# Minibinder mutations against dCMP deaminase from Hyphomicrobiales

Target sequence: MTGRDRLPAAPSASRIEELMNRAQAAARLSPNRVRQVGAALAAVQGASVIARCNSFPKGVRDLPERHEGDGRFVWMEHAERNAILEAARQGIATEAGTLATTFFPCIDCARAIVQSGIAHLCTPAPDYEDAVWGDAFHRSRVILEEGGVAIHVVEGGKAVDTPA

Starting binder: MDDARDRFDRLLTPEERAELERAAAEYMERARREGVTSFRREPGDGPFYFAAKVIVSEEASPVLTPEEMAAFVEIARKVDERAR

This is the structural model for those sequences.
Amino acid sequence: MTGRDRLPAAPSASRIEELMNRAQAAARLSPNRVRQVGAALAAVQGASVIARCNSFPKGVRDLPERHEGDGRFVWMEHAERNAILEAARQGIATEAGTLATTFFPCIDCARAIVQSGIAHLCTPAPDYEDAVWGDAFHRSRVILEEGGVAIHVVEGGKAVDTPA
Amino acid sequence: MDDARDRFDRLLTPEERAELERAAAEYMERARREGVTSFRREPGDGPFYFAAKVIVSEEASPVLTPEEMAAFVEIARKVDERAR
Repeated sequence: MTGRDRLPAAPSASRIEELMNRAQAAARLSPNRVRQVGAALAAVQGASVIARCNSFPKGVRDLPERHEGDGRFVWMEHAERNAILEAARQGIATEAGTLATTFFPCIDCARAIVQSGIAHLCTPAPDYEDAVWGDAFHRSRVILEEGGVAIHVVEGGKAVDTPA
Repeated sequence: MDDARDRFDRLLTPEERAELERAAAEYMERARREGVTSFRREPGDGPFYFAAKVIVSEEASPVLTPEEMAAFVEIARKVDERAR
């Protein structure tokens, strides 16, 4: 309620589409063999869009065994946090920014999105029936909503009026 | 195939691959003409992967034209359908 009055204007439909295209391009660069995820971050100040995928952190080696079993959960960083942390490395403020993701954020990333001050999240609807992530998506939604993040659900890369 | 550099390129039709190869060549010629030397297509990059790298790059110059972007987006939509 009150937090919405202080947020910057929602991104336009064309801006959402642009950010989703960049997030989707980033996903296609992911070394993850199971799920390729992309994220695109637009800060309020500055013209550039930071697009990143889920990947091994810089210097962390991409070894075959790190793709096995639980390895991808141990060794790979999420697209959302990679984009947020890259903004930090560049000295770009994330407060009031817009983040587009190709996959609904997990709990850890939902917390990072809130704490980075991102105001708008553009993301596909979560699949609550997902065997791996479904329960987590319920909690992620609560974190994002209580944290004041406006969720703009996308379908086919375009915003829709369907609630998350 | 587990190599990200051609994972999605392997899902292109011959026509789509040819289109993206032409686009990559035109992009590199435009870059050369404009004196840009900082962005290069790496050996082993498929044309789809290369286009994704250009789109993601904060420093790519030149950027994709609106026409190049629209063509990539349409091909990417079909690739995503085939990947399901």

All structures and binding effects described here come from computational prediction, not from laboratory measurement.

## Around the target's Arg28 and Leu29

Design 1 applies R7L+F48Y to the starting binder, the first parent. Binder Arg7 hydrogen-bonds to the backbone of target Ser30, and Phe48 packs against target Arg28. The predicted consequence for complex formation is a loss, so the parent stays. Tyr48 keeps its packing and adds a hydrogen bond to Arg28, but Leu7 only grazes target Gln36. Leucine's side chain cannot hydrogen-bond, a plausible cost, although neither mutation is tested alone.

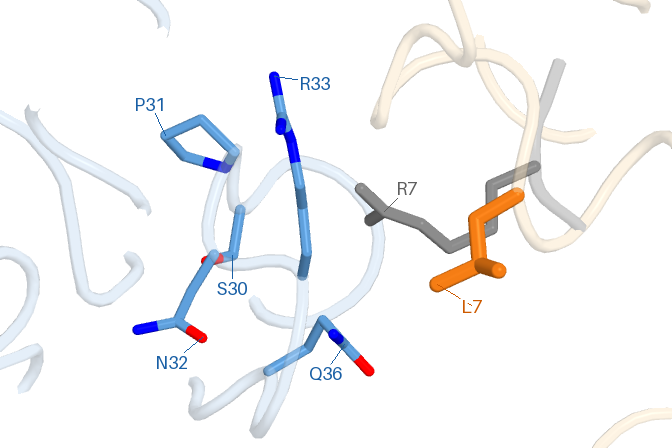
R7L beside target Ser30, Pro31 and Gln36, with the old side chain gray, the new one orange and target residues blue. These views use one predicted model apiece and draw its polar contacts as dashes; the description keeps to bonds found in a majority of the models.

Design 2 is F48Y+K53N+D80S. Binder Phe48 and Asp80 both engage target Arg28, by packing and a salt bridge respectively, while Lys53 lies against target Leu29. Modelled binding moves sharply downward, and the mutations are dropped. No reliable complex emerges. Serine lacks the charge for the salt bridge and asparagine lacks lysine's long aliphatic stem, so either could contribute.

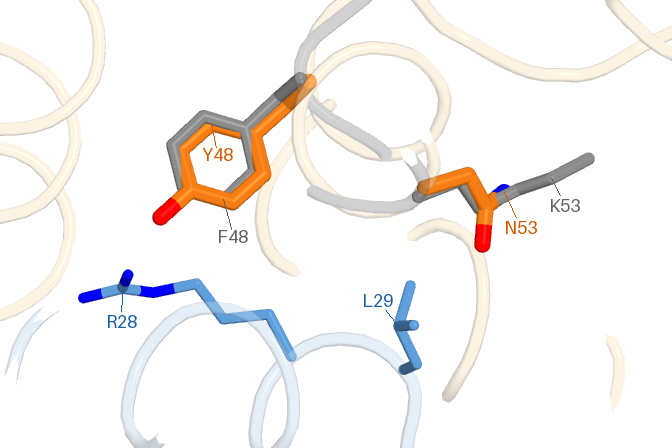
F48Y and K53N near target Arg28 and Leu29, overlaid on the parent's pose.

Design 3, K53I+F72E, again changes the lysine on target Leu29, along with a helix 4 phenylalanine that brushes target Arg28. The result is much poorer predicted binding, and the parent stands. The model cannot place this binder with confidence. Branched isoleucine may fit poorly, or glutamate may put a charge where the binder needs hydrophobic packing.

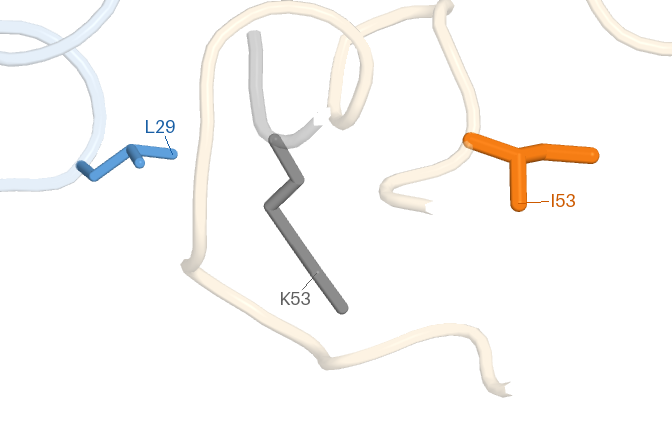
K53I beside target Leu29, overlaid on the parent's pose.

## The binder's periphery and the patch around target Ala25

Design 4, V54A+V63S, replaces binder valines in helix 3 and the following loop, neither in steady contact with the target. The model suggests that the pair enhances recognition, and this design becomes the parent. The new residues also stay clear of the target, so contacts do not explain the gain.

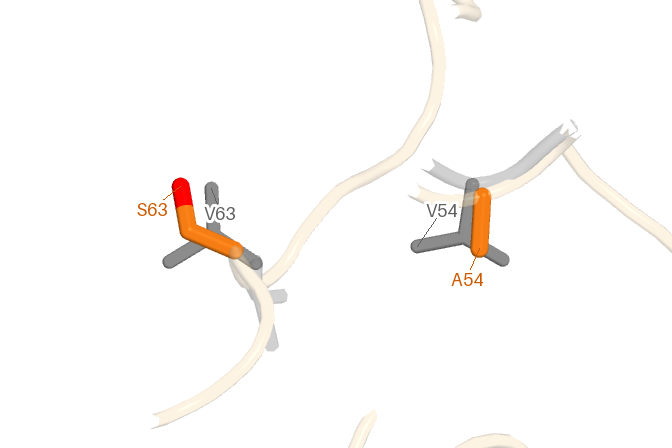
V54A and V63S, with no target residue close enough to draw.

Design 5 is A4T+V56M. Binder Ala4 skims the target from Arg28 to Pro31, while Val56 in helix 3 packs against target Ala25, Ala26, Leu29 and Ala51. The mutations greatly lower predicted affinity and are discarded. The binder has no dependable placement. Methionine may be too long for this shallow hydrophobic patch, though Thr4 could share the blame.

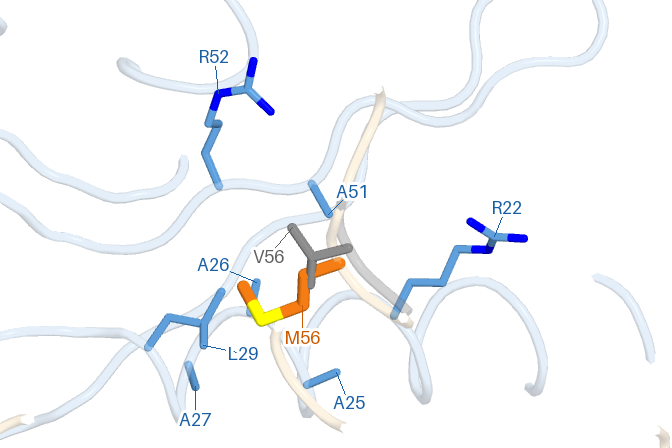
V56M among target Ala25, Ala26, Leu29 and Ala51, overlaid on the parent's pose.

Design 6, E34R+V73F, changes a helix 2 glutamate with no steady target contact and a helix 4 valine that just reaches target Asn21. The computed effect on complex formation is a gain, making this the new parent. Phe73 packs against Asn21, Arg34 makes no lasting contact, and binder Phe8 loses its packing on target Gln36. The ring's longer reach is a likely explanation, but the charge reversal at 34 may also matter.

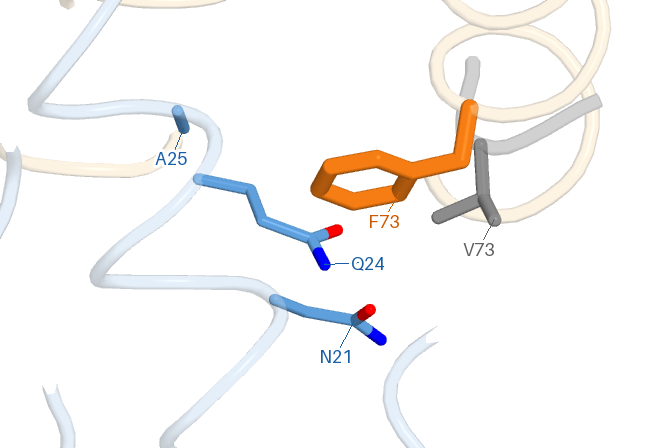
V73F beside target Asn21, Gln24 and Ala25.

Design 7, D6E+A71L, alters binder residues near the N-terminus and in helix 4, neither consistently touching the target. Predicted binding moves neither up nor down to any clear degree, so the parent is kept. Both new side chains remain outside the interface. Binder Phe72 now packs on target Ala25, without evident benefit.

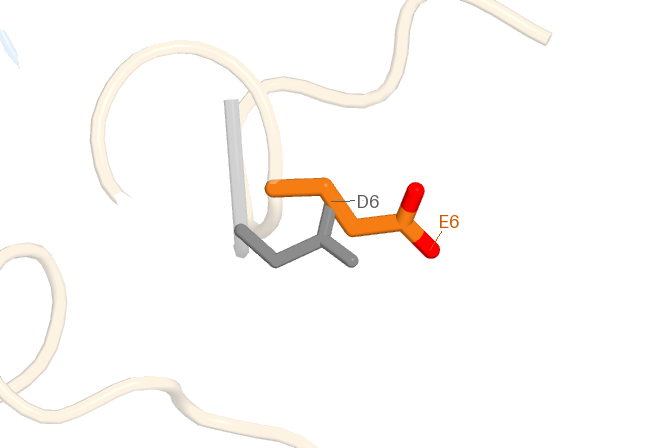
D6E, with no target residue near enough to show.

Design 8 is F48L+V56A+F73D. Binder Phe48 rests on target Arg28 and Phe73 on Asn21, while Val56 covers the Ala25 patch and hydrogen-bonds through its backbone to target Arg22. The outcome is poorer predicted binding, and the set is rejected. Leu48 and Asp73 lose steady contact. Ala56 keeps the backbone bond but packs only on Ala26, and binder Ala52 leaves target Leu29. A new hydrogen bond from binder Ser61 to Arg22 apparently cannot offset so much lost packing.

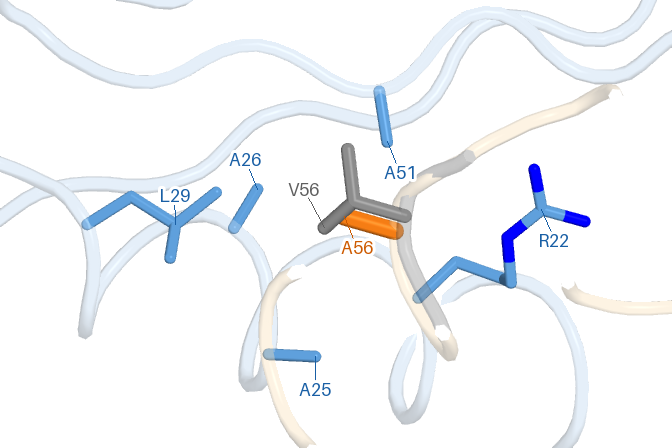
V56A facing target Arg22, Ala25, Ala26, Leu29 and Ala51.

## The edges of the interface

Design 9 is F8Y+S57Q+E58R. Binder Phe8 packs on target Arg28 and Ser57 grazes Arg22. Glu58, salt-bridged to target Arg52 in the starting design, only brushes it and nearby residues in this parent. The model suggests that recognition is essentially unaffected, and the parent remains. Tyr8 preserves the packing, while Gln57 and Arg58 make only glancing contacts. Such loose engagement may be why even a charge reversal is tolerated.

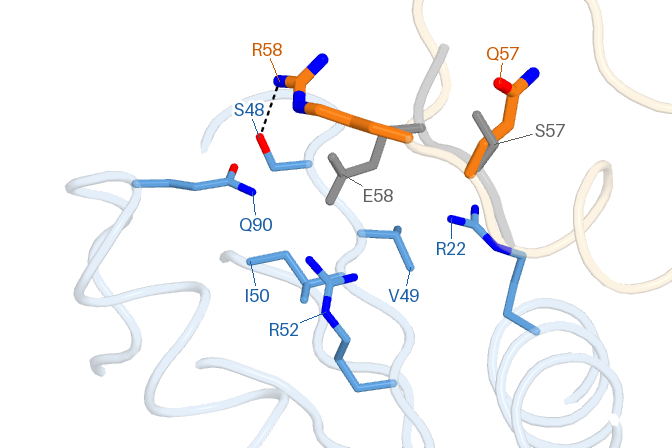
E58R and S57Q near target Arg22, Ser48, Arg52 and Gln90.

Design 10, A51I+L64V, changes binder residues in helix 3 and the next loop, both without steady target contact. Predicted affinity stays about the same, so the pair is not adopted. Neither replacement engages the target. Binder Met69 gains packing on target Asn21 and Phe73 on Gln24, while Ala52 loses Leu29, shifts that may cancel out.

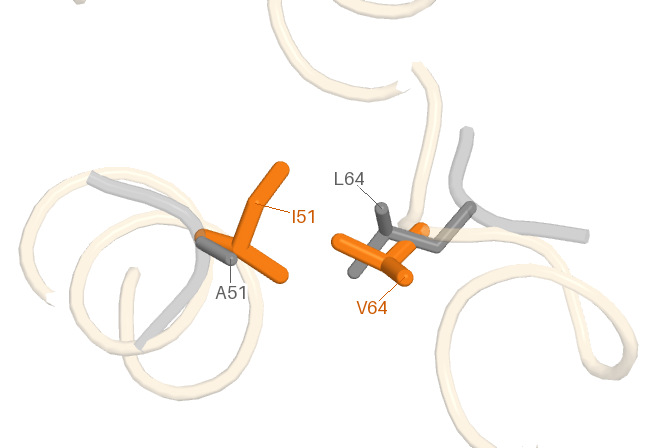
A51I and L64V, with no target residue within drawing range.

Design 11 is R7I+S61A. Binder Arg7 here hydrogen-bonds to the backbone of target Ser30 and Pro31, and Ser61 lightly touches target Arg22. The predicted consequence is a large loss, and the parent is retained. No convincing bound arrangement is found. As in design 1, a hydrophobic residue at 7 cannot donate hydrogen bonds to the target loop, a likely cause that is not separated from S61A.

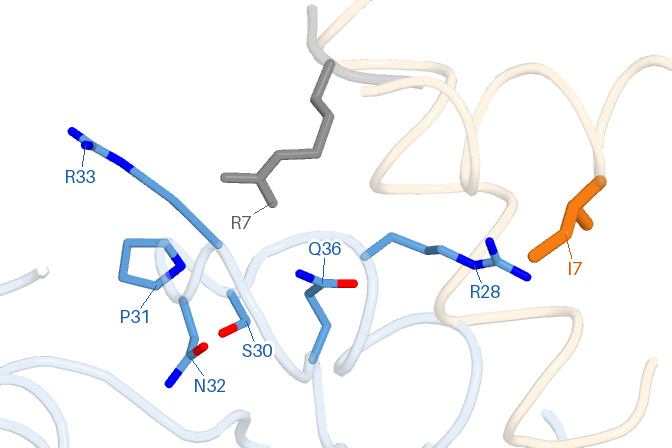
R7I beside target Ser30, Pro31 and Gln36, overlaid on the parent's pose.

## Binder helices 3 and 4

Design 12 is I55Y+V56W+E58R. Binder Ile55 packs on target Arg22 and Ala25, Val56 fills the adjoining patch, and both make backbone hydrogen bonds to Arg22. Glu58 skims the target around Arg52. Modelled binding falls steeply, and the mutations are set aside. The complex is too uncertain to assign contacts. Because E58R was tolerated in design 9, crowding by the aromatic rings is the likelier cause.

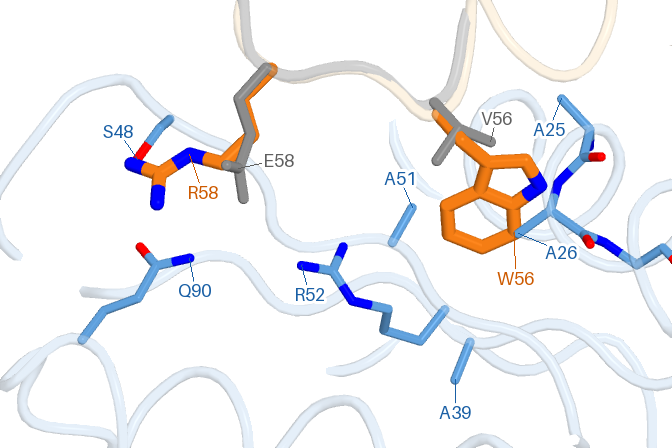
V56W and E58R near target Ala25, Ala26, Ala51 and Arg52, overlaid on the parent's pose.

Design 13, L64V+A71L+K78R, changes a loop residue and two helix 4 residues, none in steady contact with the target. The result is improved predicted binding, and this design becomes the parent. The new side chains still make no steady contact, but binder Phe72 gains packing on target Ala25 and Phe73 on Gln24, while Ala52 loses a contact with Arg28. Helix 4 may sit better, although those added contacts appeared separately in designs 7 and 10 without benefit. No single mutation can be credited.

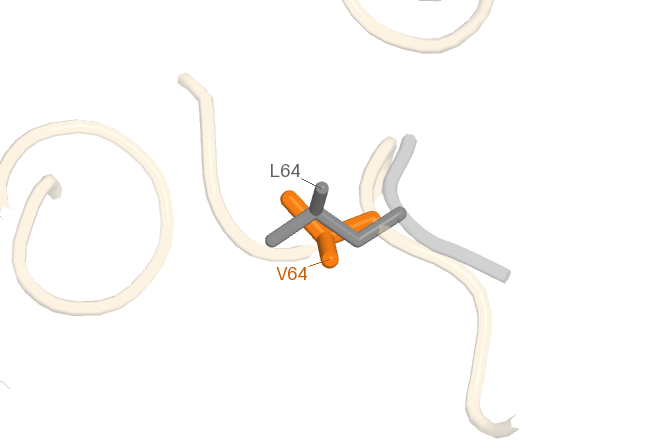
L64V, with no target residue close enough to appear.

Design 14, F48Q+F72L, replaces the binder rings that pack on target Arg28 and Ala25, respectively. The model suggests that this strongly hinders recognition, so the parent stays. Gln48 only grazes Arg28, and Leu72 has no stable target contact. Both probably lack the broad, flat surface that phenylalanine supplies.

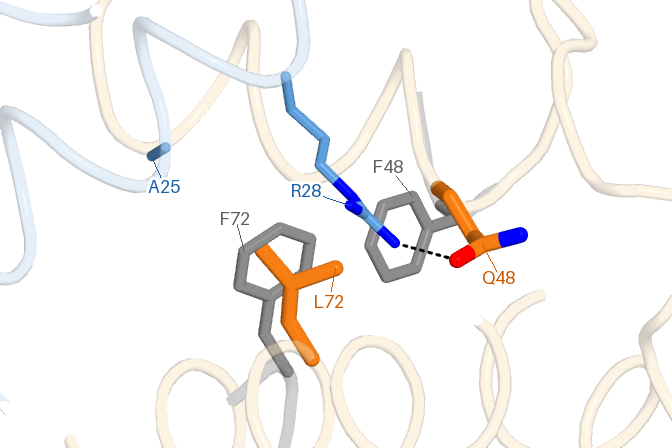
F72L and F48Q beside target Ala25 and Arg28.

Design 15, I55W+D80Y, changes the isoleucine lying on target Arg22 and Ala25 and the aspartate paired with target Arg28. Predicted affinity drops greatly, and neither mutation is kept. The binder's position is no longer well defined. Tryptophan may be too bulky against the target helix, and tyrosine cannot form the salt bridge.

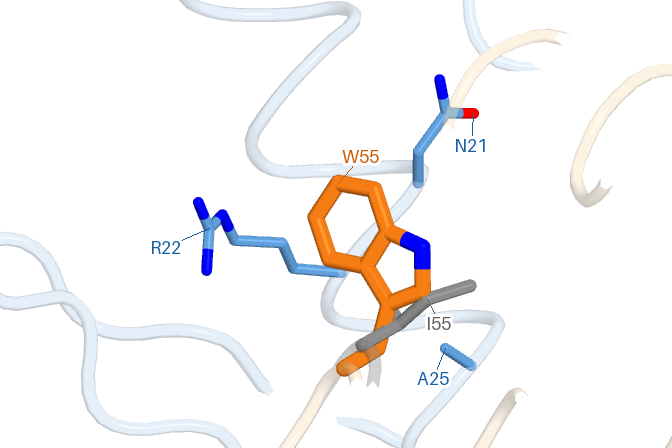
I55W near target Asn21, Arg22 and Ala25.

Design 16 is I55P+E58Q+F73L. Binder Ile55 packs as before, Glu58 forms a salt bridge with target Arg52 in this parent, and Phe73 covers target Asn21 and Gln24. The computed effect on complex formation is a large loss, leaving the parent in place. No trustworthy pose results. Proline could distort helix 3, glutamine removes a charge and leucine offers less surface, and these effects cannot be separated.

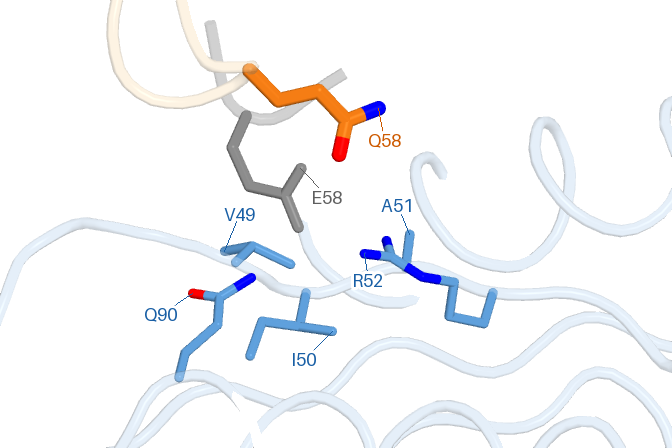
E58Q near target Ile50, Arg52 and Gln90, overlaid on the parent's pose.

## The final complex

Design 13 is the best overall, carrying E34R+V54A+V63S+L64V+A71L+V73F+K78R. Its interface is confidently modelled, and its predicted binding is far better than that of the starting binder.

Final binder: MDDARDRFDRLLTPEERAELERAAAEYMERARRRGVTSFRREPGDGPFYFAAKAIVSEEASPSVTPEEMALFFEIARRVDERAR

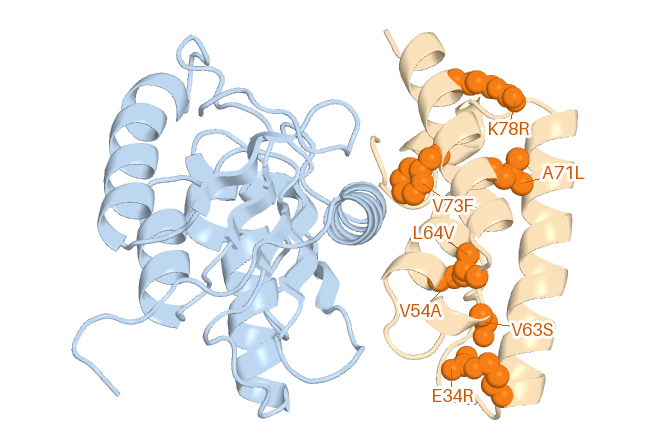
The final complex, with the target pale blue, the binder pale orange and side chains that differ from the start as orange spheres.

## What the target wants

The predictions favor compact hydrophobic side chains against the target surface formed by Arg22, Ala25, Ala26, Leu29 and Ala51. Binder Ile55 and Val56 fill this role, with Tyr49, Ala52 and the stem of Lys53 also packing on Leu29. Around that core, they favor Phe48 and an aromatic ring at 8 against target Arg28, Phe72 on Ala25, and Phe73 on Asn21 and Gln24.

The favored polar anchors are binder Arg7, bonded to the target's Ser30 backbone, and Asp80, paired with Arg28. The salt bridge from binder Glu58 to target Arg52 comes and goes and appears less important. Substitutions away from the interface can also help, for reasons the contacts leave unclear.

The models argue against bulky residues or proline at 55, a larger or smaller residue at 56, and shorter side chains at 53. They also disfavor losing the rings at 48, 72 and 73 or the charges at 7 and 80. Since every design combines mutations, each of these preferences is an inference.